Engineer: The target is a thiamine-binding protein, or possibly one domain of it: MLIAFSVAPTVAADDTGSVSDAVASAIRLVRESGLPHRTDAMFTTVEGEWDECMALVKRCCDVIAEVSPRVGLVLKADIRPGFTGELDGKLERLEAALERQDG

The starting design is a 67-residue minibinder: SKNRTVETKEDDDYIIIIVTDDYSTMEFVFDKDGNLLSFDMYADSFVDYDIEISVDENFKPSVKVTN

Predicted starting complex, target first:
């Protein structure tokens, strides 16, 4: 499956260094997962099985929750059994659709 | 507080289960064979959710969300 998610801290003003460390730790969890991934300015996109993707998102949320009283999560999953390389293929299909709409 | 509701919608092609509480919305889209096709979630206050997805002997999906 292909999953895109964003985890945002709600920061208490008393320790911005701990927030930066928590964000870095969440990024490290994604990199160390071994799953195909891409991170942009707003979202991290990951390809994997349901259980491993949900566990990864949960760990990212837990790390941010250690330093933030609230954690914002936005998540979208597209589930295609047995298919790989979906991350790049989906972007190509989106770009083609946008070009078709430019009439 | 957590006033959680579960709504199931079904058309000719899909079964859609929507789970909503005060701080989150989850949408599960299944085909008629009980395969999960998509999952969307928005939450603005992290709660440690346990999501249980099951499909019965008649291929009918159900979702249980706890925390």
């Amino acid at each position: 499956m292909l999953i895109a998610f964003s985890v945002a801290p709600t920061v208490a003003a008393d320790d911005t260094g701990s927030v930066s460390d928590a964000v870095a730790s969440a990024i490290r969890l994604v990199r160390e997962s071994g799953l195909p991934h891409r991170t942009d300015a707003m979202f991290t996109t990951v390809e994997g099985e349901w259980d491993e993707c949900m566990a990864l998102v949960k760990r990212c949320c837990d790390v941010i929750a250690e330093v933030s009283p609230r954690v914002g999560l936005v998540l979208k999953a597209d589930i295609r059994p047995g298919f790989t390389g979906e991350l790049d293929g989906k972007l190509e299909r989106l770009e083609a659709a946008l070009e078709r709409q430019d009439g | 507080s957590k006033n959680r509701t579960v709504e199931t919608k079904e058309d000719d092609d899909y079964i859609i289960i929507i789970v909503t509480d005060d701080y989150s919305t989850m949408e599960f889209v299944f085909d008629k064979d009980g395969n999960l096709l998509s999952f969307d979630m928005y939450a603005d206050s992290f709660v440690d959710y346990d999501i249980e997805i099951s499909v019965d002997e008649n291929f009918k999906p159900s979702v249980k969300v706890t925390n």

How does it sit on the target?

Analyst: The structures here are computed, and each effect on binding comes from a calculation rather than an experiment. The binder's fourth strand pairs with a target strand, with backbone hydrogen bonds from L37, F39, M41 and A43 to the target's I79, A77, L75 and L73. Binder F39 rests against target W50, M54 and L75, and F46, in the following loop, meets target C61. The binder's D40, D44 and D48 form salt bridges with the target's K76, R70 and K58.

Engineer: With that as the parent, how does L36M+A43E+D50E fare?

Analyst: It is a far poorer predicted binder. In the parent, L36 touches target I79, A43 pairs with target L73, and D50 has no stable contact. The mutant cannot be placed reliably, so the responsible substitution is unclear.

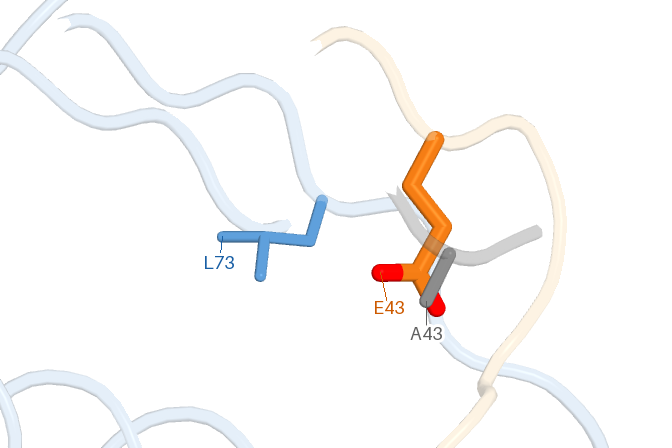
A43E beside target L73, with the old side chain gray, the new one orange and target residues blue. Only one of the repeated predictions is pictured each time, with dashes for its possible hydrogen bonds; the discussion ignores those that don't recur across predictions.

Engineer: What about F39I+D40N+D48E?

Analyst: A much poorer predicted binder, with no dependable pose. It removes the ring lying against target W50 and the charge facing target K76, and lengthens the acid paired with target K58. Any of these could matter.

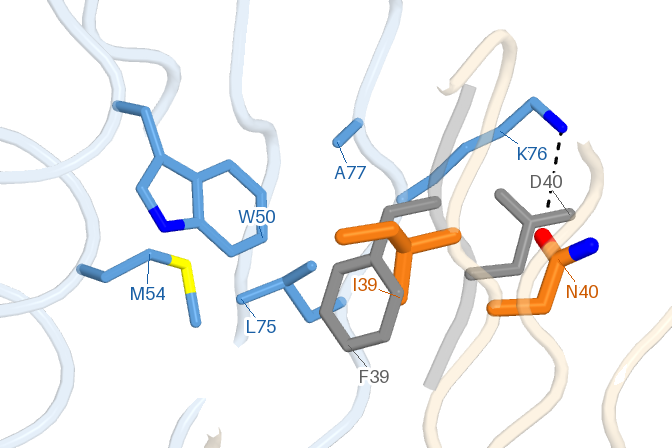
F39I+D40N with target W50, M54, L75 and K76.

Engineer: And F39E+M41F+D44N?

Analyst: Again a far poorer predicted binder, and its position is uncertain. F39E brings charge to a hydrophobic patch, which is plausibly costly. M41F also adds bulk beside target L73, and D44N neutralizes the partner of target R70.

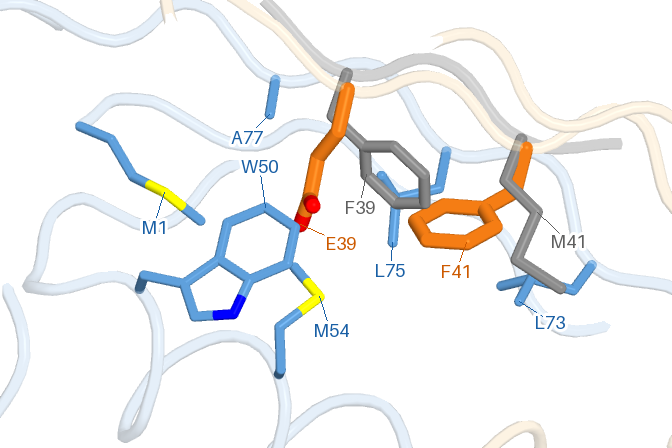
F39E+M41F laid onto the parent's pose, near target W50, M54, L73 and L75.

Engineer: What does F46Y+D48W+D50Y do?

Analyst: It makes a much poorer predicted binder. The ring touching target C61 gains a hydroxyl, and two acids become aromatics, including the one paired with target K58. Without a trustworthy pose, the new contacts are unknown.

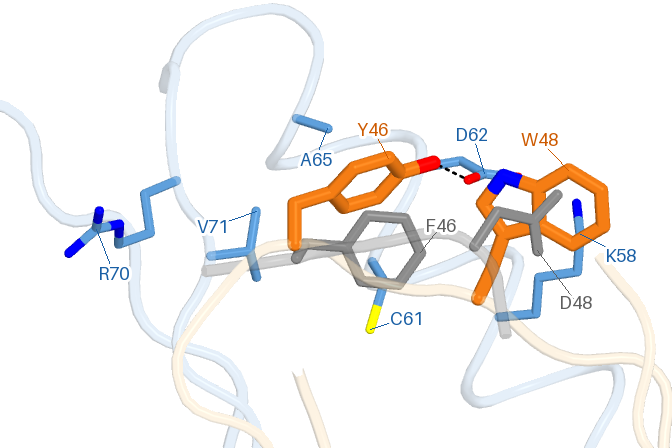
F46Y+D48W with target K58, C61 and V71.

Engineer: How about D40E alone?

Analyst: This is a far better predicted binder, and it becomes the parent. On the fourth strand, E40 keeps the salt bridge to target K76 and now also lies against that lysine, while binder Y49 gains a backbone hydrogen bond to target K58. The extra methylene may let the charges pair with a closer fit.

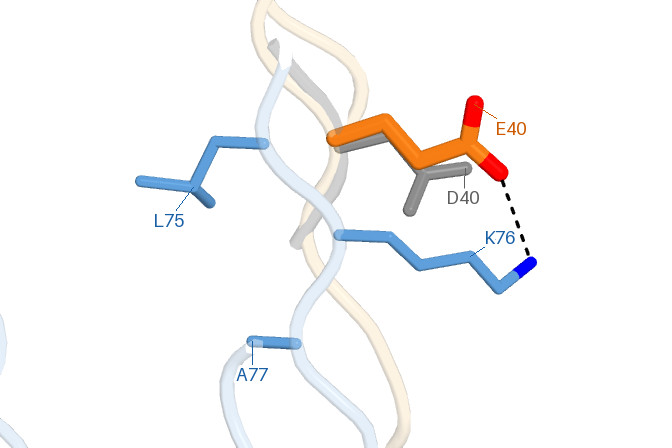
D40E with target L75, K76 and A77.

Engineer: And L36E alone?

Analyst: The mutant is a far poorer predicted binder and has no reliable placement. In this parent, the loop residue L36 leans on target W50 and I79. A carboxylate probably suits those nonpolar neighbours badly, since they cannot compensate for the water it would shed.

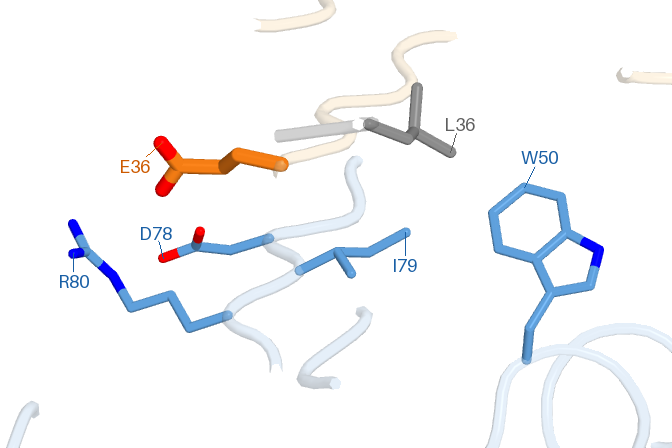
L36E with target W50 and I79.

Engineer: What happens with E40Q+M41P+I51L?

Analyst: A much poorer predicted binder results, its pose unresolved. Proline lacks the amide hydrogen used in strand pairing, so it may disrupt the link to target L75. However, the charge facing target K76 also goes, and a side chain touching target W50 changes shape.

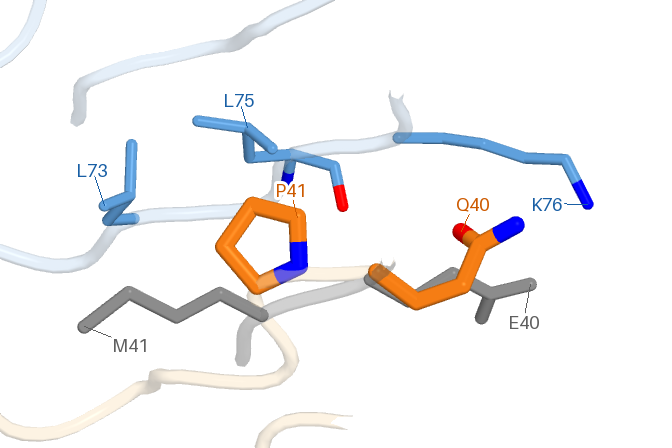
E40Q+M41P laid onto the parent's pose, beside target L73, L75 and K76.

Engineer: How does S38K+M41E+F46W compare?

Analyst: It too is a far poorer predicted binder that cannot be positioned with confidence. Parent S38 only grazes the target, whereas M41 touches target L73 and F46 sits among target K58, C61, V71 and L73. Charge at 41 or bulk at 46 could disturb that packing.

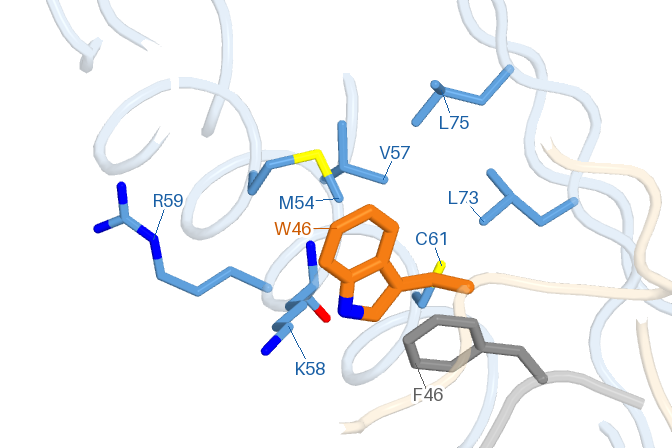
F46W laid onto the parent's pose, among target V57, K58, C61 and L73.

Engineer: What about S24A+Y42V+I53M?

Analyst: That gives a better predicted binder and the new parent. Position 24 has no stable contact before or after, V42 only brushes target L73 and V74 where tyrosine rested on V74, and M53 meets target W50 as isoleucine did. These contacts do not explain the gain.

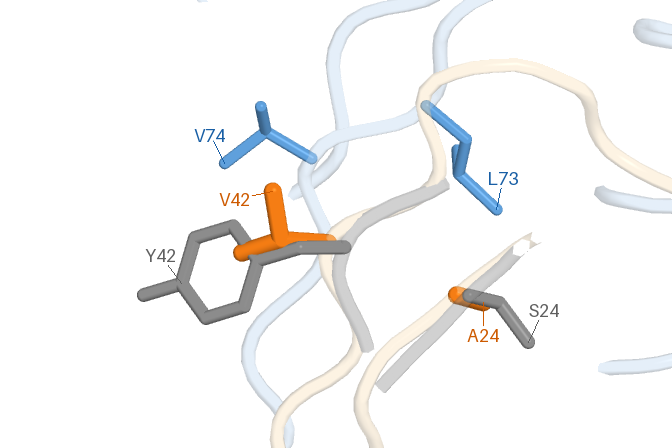
Y42V+S24A with target L73 and V74.

Engineer: And F39M+E40L+I51W?

Analyst: It comes out a far poorer predicted binder, without a credible pose. Two side chains against target W50 change together, and leucine cannot form the salt bridge to target K76. Their effects cannot be separated.

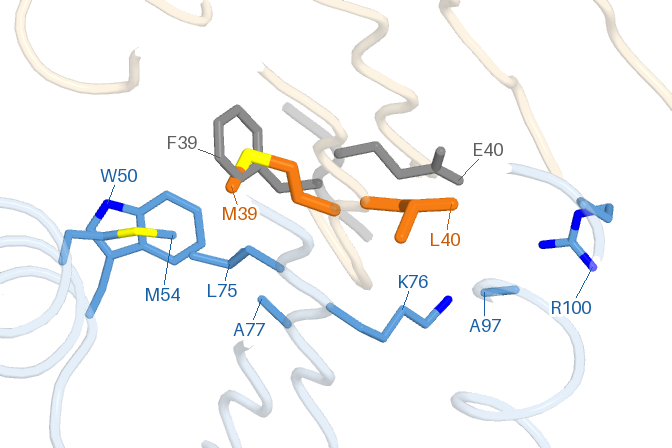
F39M+E40L with target W50, M54, L75 and K76.

Engineer: What does S45N+F46P+K64T give?

Analyst: A comparable predicted binder, so the parent stays. N45 still touches target R70 and adds hydrogen bonds to the backbone of target V71. P46 keeps the nonpolar contacts but loses its own backbone bond to that valine, so gain and loss may cancel. Binder position 64 makes no lasting contact either way.

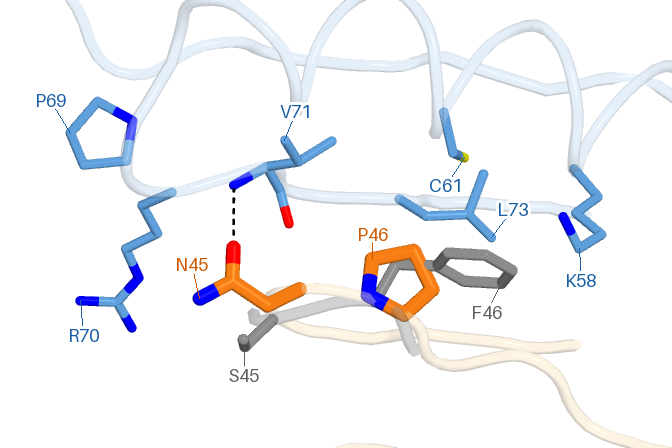
F46P+S45N with target C61, R70, V71 and L73.

Engineer: How does L37W+F39I+D48W fare?

Analyst: As a predicted binder it is far poorer. W37 reaches target P81, and W48 lies against target V57, K58 and C61, but the salt bridge at 48 is gone. I39 keeps target W50 and touches A77 while losing M54 and L75, and binder L36 loses target W50. The added contacts apparently do not repay those losses.

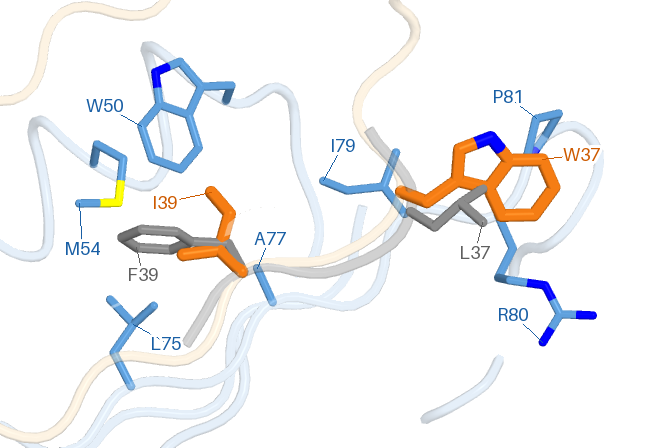
F39I+L37W with target W50, M54, L75, A77 and P81.

Engineer: What about Y23D+S45N+V47Q?

Analyst: This mutant is a better predicted binder and takes over as parent. N45 trades its contact with target R70 for hydrogen bonds to the backbone of V71, while binder F46 loses its bond there. Q47 reaches target C61 and D62, where valine had no regular partner, and position 23 still lacks one. The rearranged loop probably helps, though no substitution is isolated.

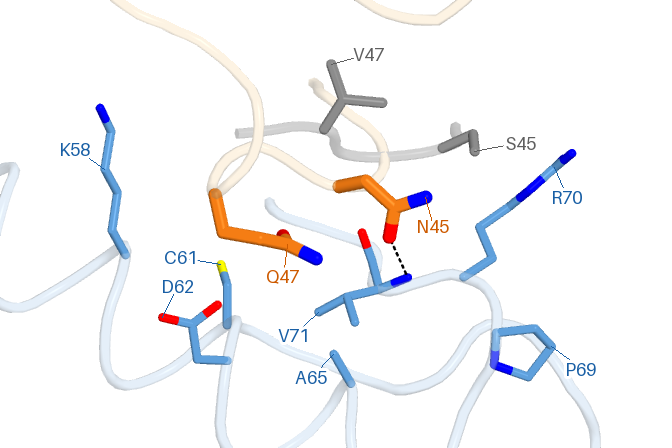
S45N+V47Q, with the old binder laid onto the new pose, near target C61, D62, R70 and V71.

Engineer: And S38V+F46R+M53V?

Analyst: A poorer predicted binder. R46 keeps target K58 and L73 and adds C61, but gives up the phenylalanine's contacts with M54 and V57. The shorter V53 hardly reaches target W50, and position 38 remains marginal. Reduced hydrophobic packing is a plausible cause.

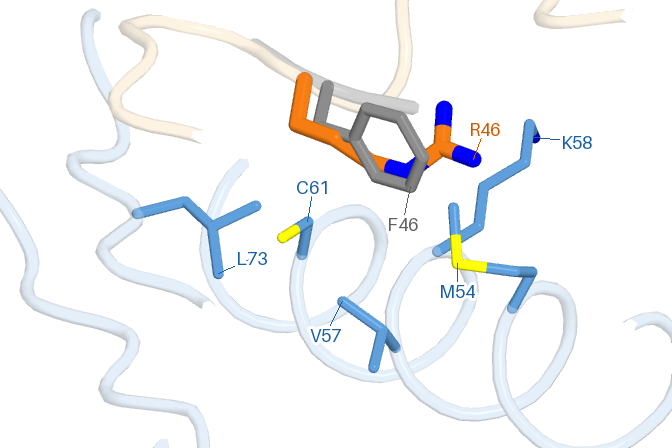
F46R with target M54, V57, K58, C61 and L73.

Engineer: What happens with F28I+F39W+D44S?

Analyst: The result is a poorer predicted binder. W39 retains target W50 and the backbone bond to A77, but no longer packs against L75 or A77. S44 replaces the salt bridge to target R70 with a hydrogen bond, and I28 loses a faint contact with target W50. The larger ring at 39 may fit less well, but the others could contribute.

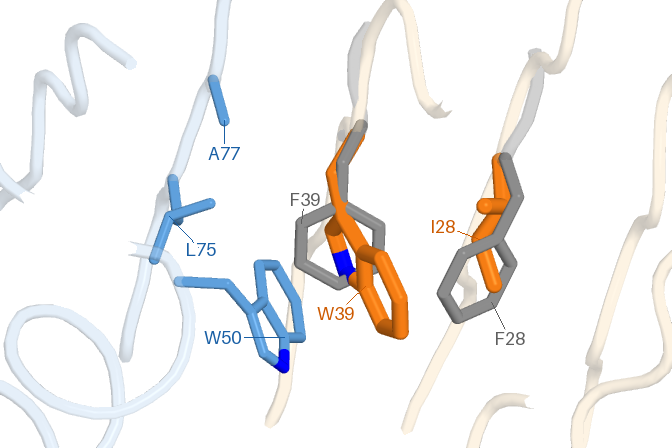
F39W+F28I with target W50, L75 and A77.

Engineer: How does A24S+E40D+M53I compare?

Analyst: It is about as good a predicted binder as the parent, which is kept. D40 forms a salt bridge with target K76 where this parent's E40 simply rests against it, I53 keeps target W50, and position 24 stays out of steady contact. Glutamate's earlier advantage may depend on context, or be masked by the other reversions.

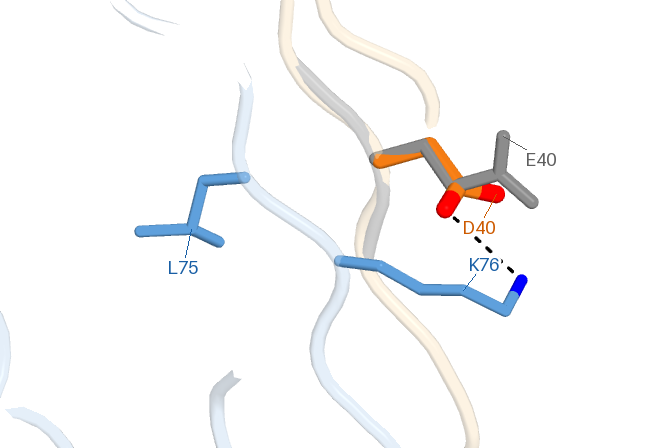
E40D with target L75 and K76.

Engineer: Which design is best overall?

Analyst: The one carrying Y23D+S24A+D40E+Y42V+S45N+V47Q+I53M, a far better predicted binder than the start, with a confidently modelled interface: SKNRTVETKEDDDYIIIIVTDDDATMEFVFDKDGNLLSFEMVADNFQDYDIEMSVDENFKPSVKVTN

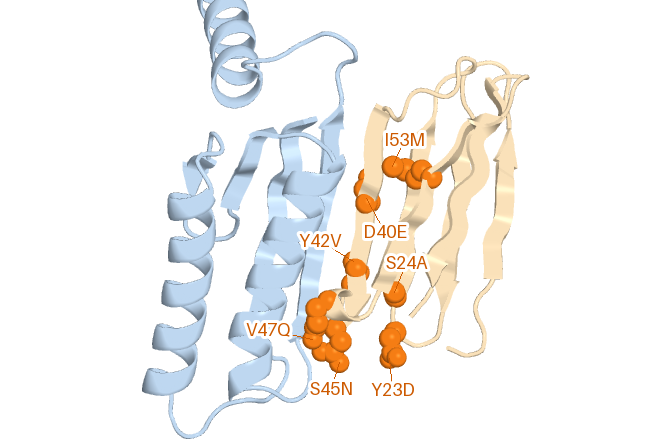
The whole final complex, with the target pale blue, the binder pale orange and side chains that differ from the start as orange spheres.

Engineer: What does this target want from a binder?

Analyst: The predictions favor a strand that pairs with target L73 through I79 using binder positions 37, 39, 41 and 43, extended by N45 bonding to target V71. They favor hydrophobic side chains alongside it: L36, F39, I51 and methionine or isoleucine at 53 around target W50, and M41 against target L73 and L75. In the loop, F46 and Q47 cover the target helix, although proline at 46 is tolerated in one mutant carrying N45. Acids at 40 and 44 suit target K76 and R70, with glutamate preferred at 40 in the only isolated comparison.

The clearest thing to avoid is an acid at binder position 36. The predictions also lean against replacing F39, putting charge or proline at 41, arginine at 46, or removing the charge at 40, though those lessons all come from combined substitutions.